Engineer: The target is a phage tail assembly chaperone-like domain-containing protein from Comamonadaceae: MNQRRCAELRDVPGCPDLATIFRIADVPVGMGAPSGWVAVGADVLPMTHYWSHTAGAPVPFPPWPGQGHAFDFGRLEWVPDAAELWGYVRARRDELLRACDWRVLPDAPTPADMRQAWLDYRQALRDVTGQGDPRAIEWPVAPFES

The starting design is a 66-residue minibinder: QLSEIFKQAQKMAERIFEKYHANGGLSSSAISQLKKALKDKDYFKFSEILTSENIDYTAYFSAALR

In silico complex, binder last:
């Protein structure tokens, strides 16, 4: 049976010329698109395309930079979400700190010269949020692991 | 390029799944089906499952909805 993909659109607030794709379905050819739906290519997904009413066609998103980015329909580009990106940085920092908590306990078996190296590393970890770009964090390197 | 779009679709779908799995609103059946769809790289089925749960996952990555 020949099928054609159709998409249900949702308005983009503030951008009347654009829509997101909410639902997709394959329908038999000849049944026409349901009211409020549009015909789209078989390669169209809500995560890969948005709709342009001006073009009467789906438009592929530009390449996604990765997590911590959202698509700005006013600019038609991916923009960083600073709060989300710094959240990931802090989560990684906290994980790395927890992984070496035991090394700096007063009665840990850590040699005295290595203990200072671990303290310096932990301070560098706490300081990573003072860097300016959460996408380009210079992570300190842990002291010798054995 | 269509191959680049589908490469990032896998990464996007994995992140979307993590978000809605962590939120706890998905049934055990939906979770199993989403995992299979991701493993099979069946993004049409992935989208179908989420929209059958009435989830508009474009809200996850849309700045216009912030």
């Amino acid at each position: 049976m020949n099928q054609r993909r159709c998409a249900e659109l949702r308005d983009v607030p503030g951008c009347p010329d654009l829509a997101t794709i909410f639902r997709i379905a394959d329908v038999p050819v000849g049944m026409g698109a349901p009211s409020g739906w549009v015909a789209v290519g078989a390669d169209v997904l809500p995560m890969t395309h948005y709709w342009s009413h001006t073009a009467g066609a789906p438009v592929p998103f530009p390449p996604w930079p990765g997590q911590g980015h959202a698509f700005d329909f006013g600019r038609l580009e991916w923009v960083p979400d600073a709060a989300e990106l710094w959240g990931y940085v802090r989560a990684r920092r906290d994980e790395l700190l927890r992984a070496c908590d035991w090394r700096v306990l007063p009665d840990a078996p850590t040699p005295a010269d290595m203990r200072q190296a671990w303290l310096d590393y932990r301070q560098a970890l706490r300081d990573v949020t003072g860097q300016g770009d959460p996408r380009a964090i210079e992570w300190p390197v842990a002291p010798f692991e054995s | 390029q269509l191959s680049e779009i589908f490469k990032q679709a896998q990464k996007m779908a994995e992140r979307i799944f993590e978000k809605y799995h962590a939120n706890g609103g998905l049934s055990s059946s939906a979770i199993s089906q989403l995992k299979k769809a991701l493993k099979d790289k069946d993004y049409f089925k992935f989208s179908e499952i989420l929209t059958s749960e009435n989830i508009d996952y474009t809200a996850y990555f849309s700045a216009a909805l912030r």

Where do they meet?

Analyst: Around a largely hydrophobic target surface that includes F22, L45, P46, M47, W64 and W78. The binder's first helix lies against target M47 and W64, its third reaches the strand containing F22 and I24, and its fourth covers P46 and M47. Binder F61 and A63 form backbone hydrogen bonds with target F71. All structures and outcomes here are computed predictions, and real binding may differ.

Engineer: Each candidate is built on and compared with the best design so far, the template. Which way does binding move with F46Y and T51I?

Analyst: Sharply downward, in the prediction. Binder F46 rests against target M47, whereas Y46 has no steady partner. I51 touches target F22 and R23 as threonine does. The added hydroxyl may suit the nonpolar surroundings poorly, but either change could be responsible.

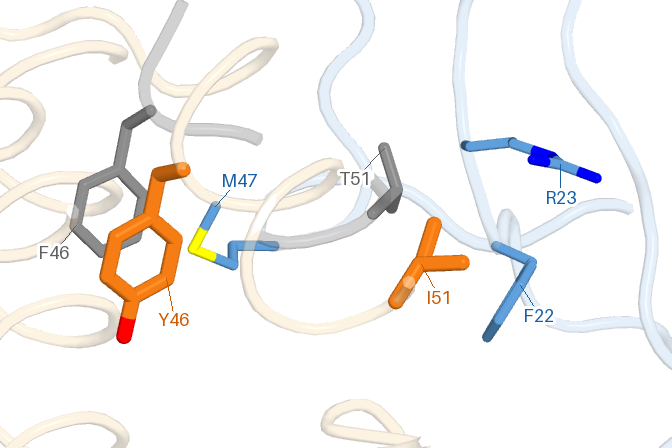
Binder changes T51I and F46Y, with old side chains gray, new ones orange, and target F22, R23 and M47 blue. Here and below, any dashes link polar atoms that lie close in one sampled model; only those that persist from model to model count as bonds in the text.

Engineer: Is binding worse or better with M12W and A63I?

Analyst: It is predicted to be far worse. Binder M12 nestles among target M47, W64 and W78, while binder A63 sits against target A70. With both enlarged, no reliable binding arrangement emerges. Crowding is plausible, though there are no new contacts to confirm it.

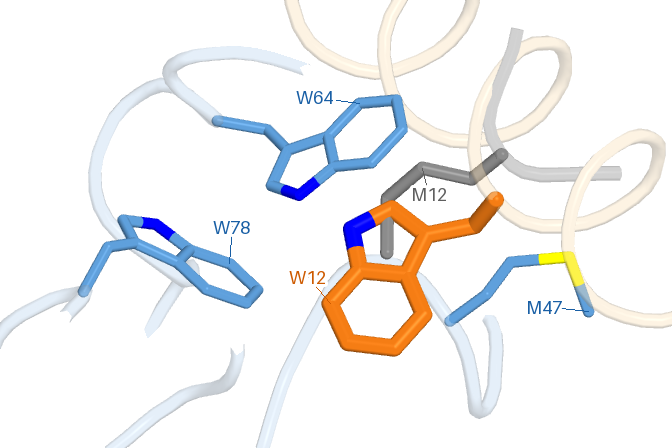
Binder M12W with target M47, W64 and W78.

Engineer: Weaker or stronger with R15P and Y57F?

Analyst: Much weaker, as modelled. P15 still touches target Q67 but loses arginine's hydrogen bonds to Q67 and Y88. F57 keeps target M47 and loses P46. Proline may disturb the first helix, although its effect cannot be separated from removing the tyrosine hydroxyl.

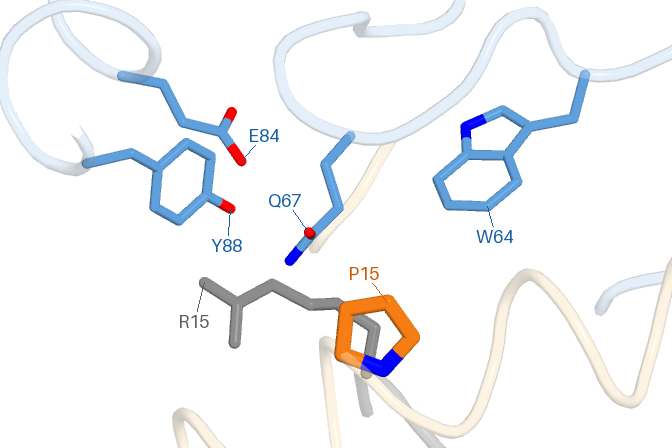
Binder R15P with target W64, Q67, E84 and Y88.

Engineer: Could M12W with N54W boost affinity?

Analyst: No, predicted binding falls steeply, and the binder cannot be placed with confidence. Binder N54, in a loop, only grazes target F22 and R23 in the template. Both candidates with W12 fare badly, which suggests that the space beside target M47 and W64 cannot take so large a ring.

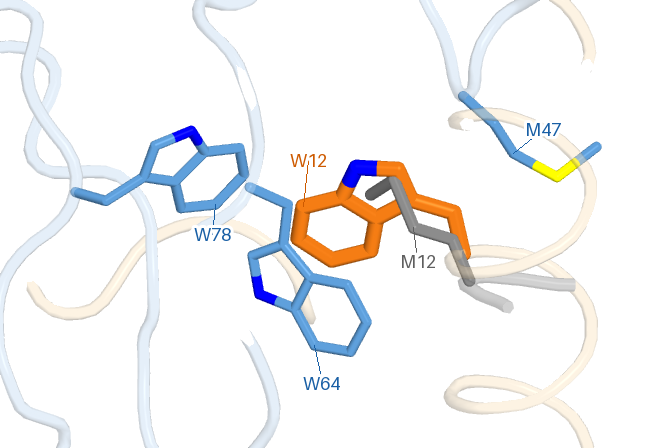
Binder M12W beside target M47, W64 and W78.

Engineer: What direction does binding take with Y57W and T58I?

Analyst: Downward: computed binding deteriorates. On the fourth helix, W57 keeps tyrosine's contacts with target P46 and M47, while position 58 moves from target P46 to T20. Binder A13 and F46 lose target M47, so the bulkier pair may disturb neighbouring packing, despite some gains elsewhere.

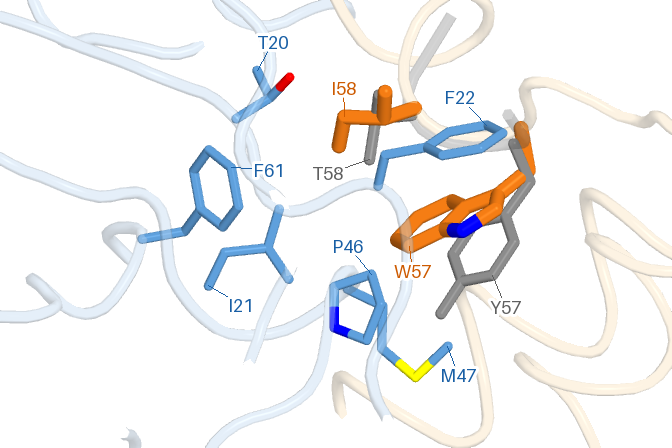
Binder T58I and Y57W with target T20, P46 and M47.

Engineer: Is it worse or better with M12L and F44D?

Analyst: Better, by prediction, and this candidate becomes the template. Binder F44 lies against target R5, I24, A25 and D26. Its replacement, D44, keeps I24 and forms a salt bridge with R5, plausibly a better match for that positive charge. L12 retains target M47 and W64 but loses W78, and the first helix gains contacts with target D43 and L45. Neither change can take sole credit.

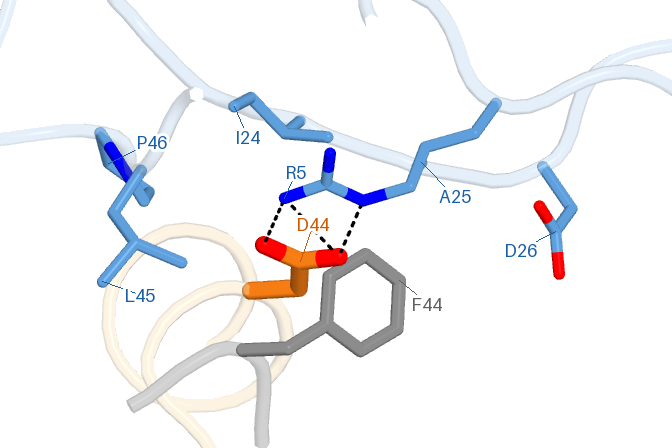
Binder F44D with target R5, I24, A25 and D26.

Engineer: Weaker or stronger with T51W and D56L?

Analyst: Far weaker is the expectation, with no dependable placement on the target. In the template, binder T51 and D56 both lie against target F22, and T51 also meets target R23. Tryptophan may be too big for that close approach, and leucine removes a charge from the binder's loop.

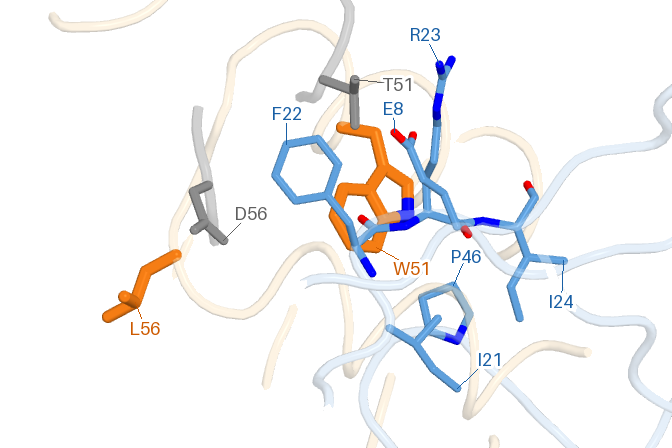
Binder T51W and D56L, overlaid on the template's pose, with target F22 and R23.

Engineer: Could K11Y and S47N strengthen binding?

Analyst: No, they are expected to reduce it greatly. The template's K11 lies along target W64, and its S47 fits against target R23 and P46. The candidate has no trustworthy bound structure, so contacts cannot tell us whether the new ring or the new amide is at fault.

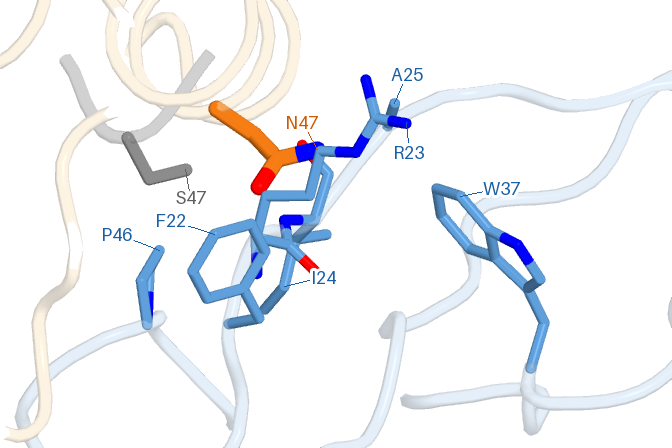
Binder S47N, overlaid on the template's pose, with target R23, I24 and P46.

Engineer: Which way does binding go with L12I and F46V?

Analyst: Downward, as computed. I12 still meets target M47 and W64, and V46 still meets M47, so the contacts do not explain the decline. Both new side chains branch close to the backbone, which generally suits helices less well.

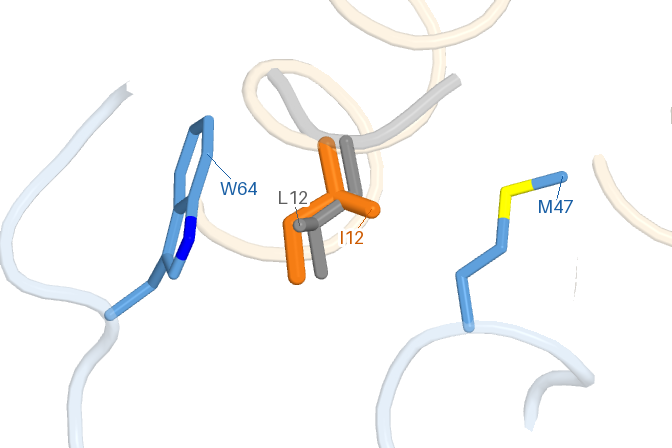
Binder L12I with target M47 and W64.

Engineer: Worse or better with Q8I and Y57W?

Analyst: Far worse in the prediction, which finds no convincing complex. In the template, binder Q8 hydrogen-bonds to the backbone of target W64, and binder Y57 to the backbone of target I21 and P46. Removing the amide and the hydroxyl may cost polar interactions that help position both helices.

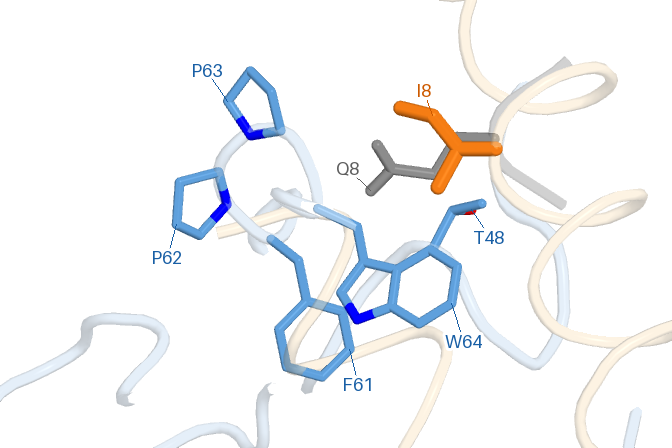
Binder Q8I, overlaid on the template's pose, with target T48, P63 and W64.

Engineer: Is the binder weaker or stronger with I5T and Q8K?

Analyst: Much weaker, by prediction, and its position becomes uncertain. Binder I5 ordinarily covers target D43, L45 and T48, with binder Q8 a turn away against target T48, P63 and W64. Threonine offers less hydrophobic surface, and lysine may not reproduce glutamine's hydrogen bonding.

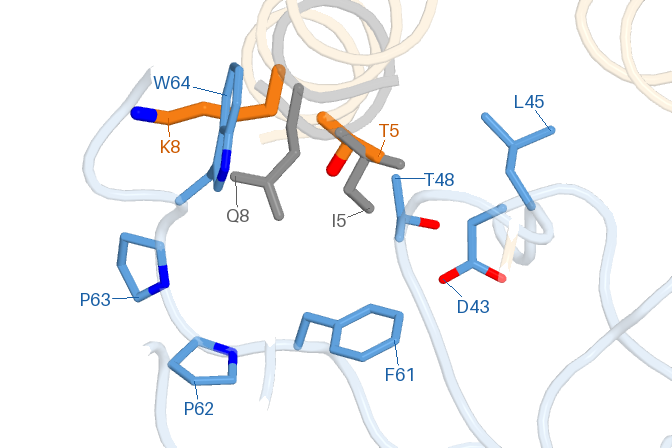
Binder Q8K and I5T with target L45, T48, P63 and W64.

Engineer: Could S47Q and F61I raise affinity?

Analyst: No, predicted binding stays about level, so the template stands. Q47 trades serine's contacts with target R23 and P46 for packing and a backbone hydrogen bond at I24. Binder I61 keeps the backbone bond to target F71 and contact with W78, and also meets target M47 and F61. An aromatic ring seems dispensable here, at least in this pairing.

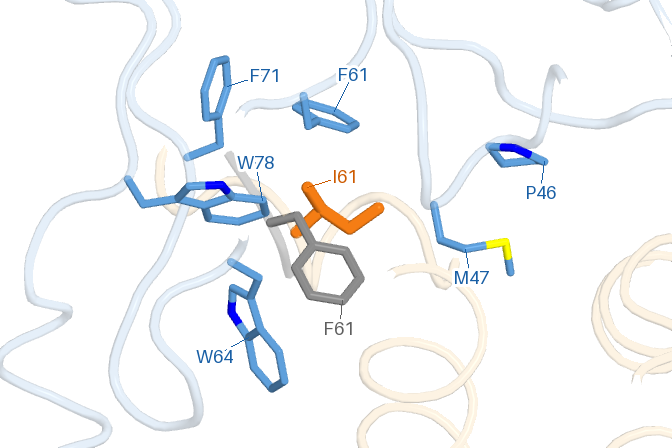
Binder F61I with target M47, F61, F71 and W78.

Engineer: In which direction do R15H and T51A move binding?

Analyst: Upward: modelled binding improves, and both changes join the template. H15 stays against target W64 and Q67 but gives up arginine's salt bridge to E84 and hydrogen bond to Y88. Binder K19 now bonds to that tyrosine. A51 keeps target F22 and R23. A small side chain may fit best there, consistent with the poor isoleucine and tryptophan candidates, though none isolates position 51.

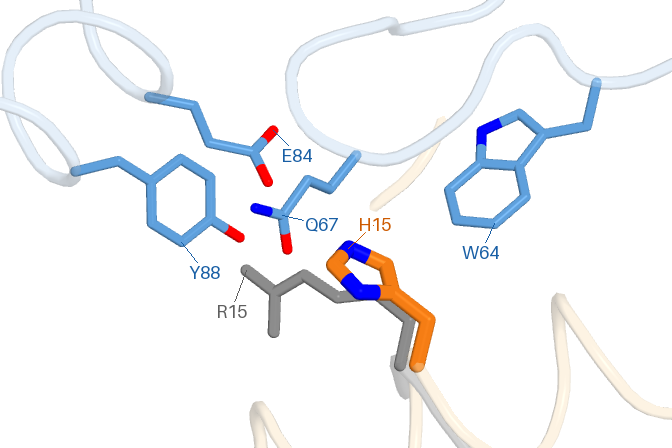
Binder R15H with target W64, Q67, E84 and Y88.

Engineer: Is binding worse or better with T58Q and S62A?

Analyst: Neither; the prediction is about the same, and the changes are not kept. Binder T58 touches target T20, while Q58 adds packing and hydrogen bonds to the target backbone at I21, P46 and H49. A62 settles against target F73, which serine only brushes. Binder K19 loses its bond to target Y88, possibly offsetting the gains.

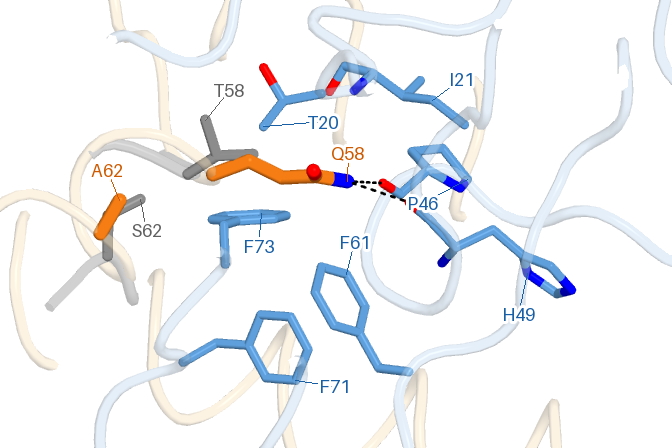
Binder T58Q and S62A with target T20, I21, P46, H49 and F73.

Engineer: Weaker or stronger with S47D and A63Y?

Analyst: Much weaker, as computed, and the binder shifts. D47 forms a salt bridge with target R5 but loses serine's hydrogen bond to the backbone of target I24, while binder D44 ends up near the like-charged target D26. Y63 loses alanine's backbone bond to target F71 and merely skims E84. The new salt bridge apparently cannot compensate.

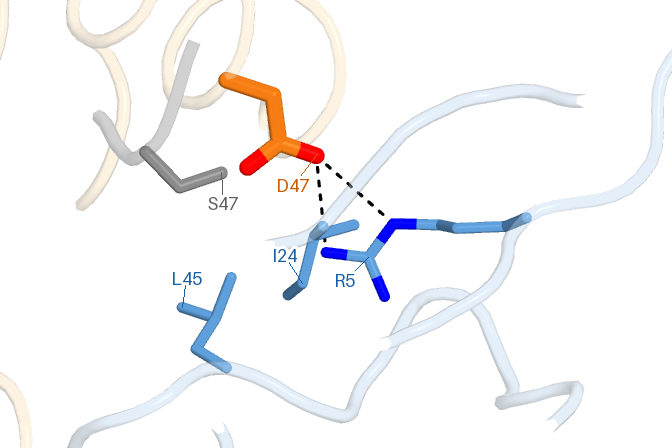
Binder S47D with target R5, I24 and L45, the old binder overlaid on the new pose.

Engineer: Could S3E and S62A boost binding?

Analyst: No, it is expected to stay level, and the template is unchanged. Binder position 3 has no lasting target contact as serine or glutamate. A62 again meets target F73, with no evident benefit.

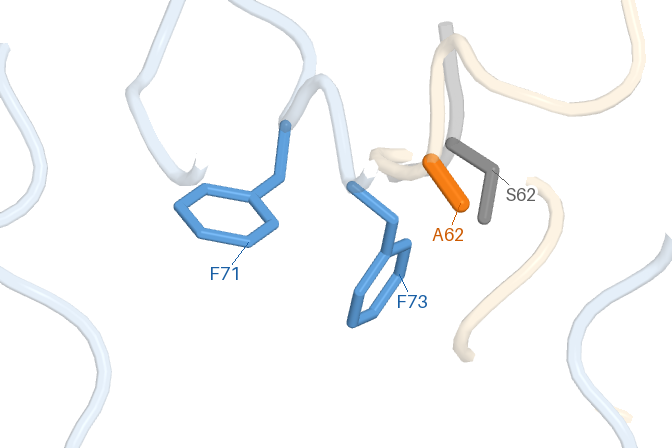
Binder S62A with target F71 and F73.

Engineer: Does binding move up or down with I5L and T58Q?

Analyst: No clear movement is predicted, so neither is carried forward. L5 keeps isoleucine's contacts with target L45, T48 and H49 and adds D43. Q58 again bonds to the target backbone. Meanwhile binder K19 loses target E84 and Y88, and binder Y43 loses target L45, so gains and losses may cancel.

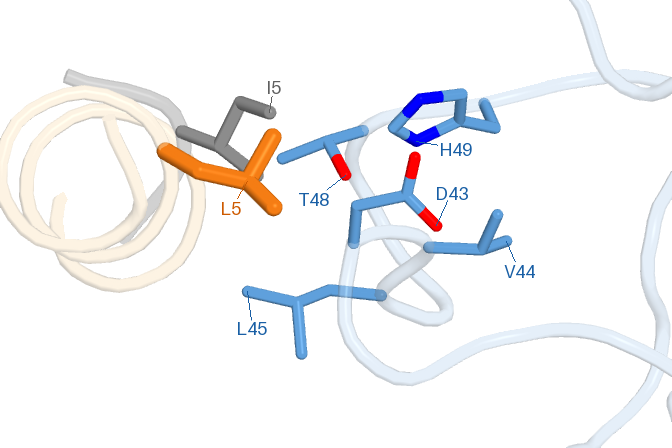
Binder I5L with target D43, L45, T48 and H49.

Engineer: Worse or better with K11R and S62A?

Analyst: Neither, as modelled, and the template stays. R11 lies against target W64 as lysine does and adds a hydrogen bond to its backbone, while A62 touches target F73. Either long, positively charged side chain seems acceptable at binder position 11.

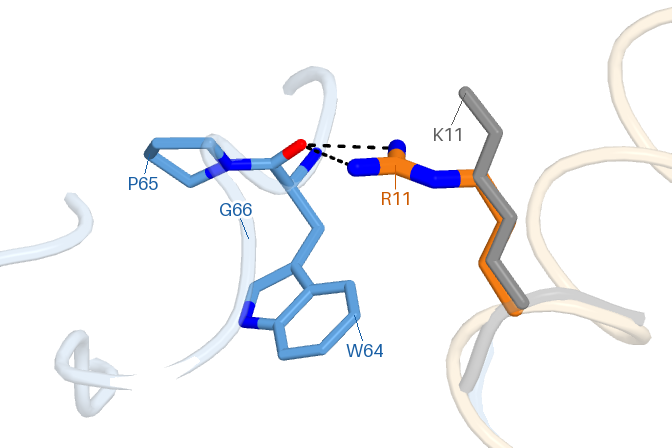
Binder K11R with target W64, P65 and G66.

Engineer: Weaker or stronger with A13S and T58Q?

Analyst: Neither; computed binding is about the same, and the pair is not adopted. Binder position 13 only grazes target M47 either way. Q58 makes its hydrogen bonds to the target backbone again, while the first helix gains some contacts and loses others. Extra hydrogen bonds need not improve a design, perhaps because polar groups give up water to form them.

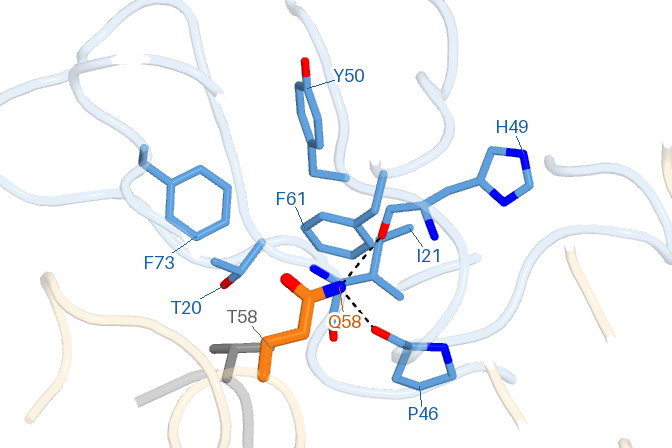
Binder T58Q with target T20, I21, P46 and H49.

Engineer: Which design comes out best overall?

Analyst: The one carrying M12L, R15H, F44D and T51A, predicted to bind far better than the start and with a confidently modelled interface: QLSEIFKQAQKLAEHIFEKYHANGGLSSSAISQLKKALKDKDYDKFSEILASENIDYTAYFSAALR

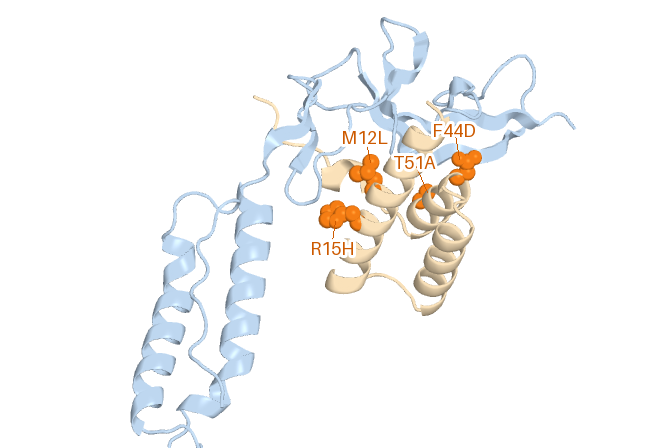
The whole final complex, with the target pale blue, the binder pale orange and side chains that differ from the start as orange spheres.

Engineer: What does this target want from a binder?

Analyst: The predictions favor a hydrophobic centre with well-placed polar groups around it, though the paired changes make each preference an inference. Binder L12, F46 and Y57 surround target M47. Isoleucine or leucine at binder position 5 covers target L45 and T48, while lysine or arginine at 11 and histidine at 15 lie against target W64. Binder Q8 and Y57 hydrogen-bond to the target backbone.

They also favor aspartate at binder position 44, facing target R5, and alanine at 51, against target F22 and R23. Binder positions 61 and 63 are best left paired with the backbone of target F71, with phenylalanine or isoleucine at 61 and alanine at 63. Binder position 47 accepts serine or glutamine, whereas candidates with asparagine or aspartate fare badly.

On the binder, the predictions argue against tryptophan at 12, bulky residues at 51 or 63, proline in the first helix, and the replacements tried for Q8, F46 and Y57. Extra contacts from Q58 or A62 are tolerated but bring no clear predicted gain.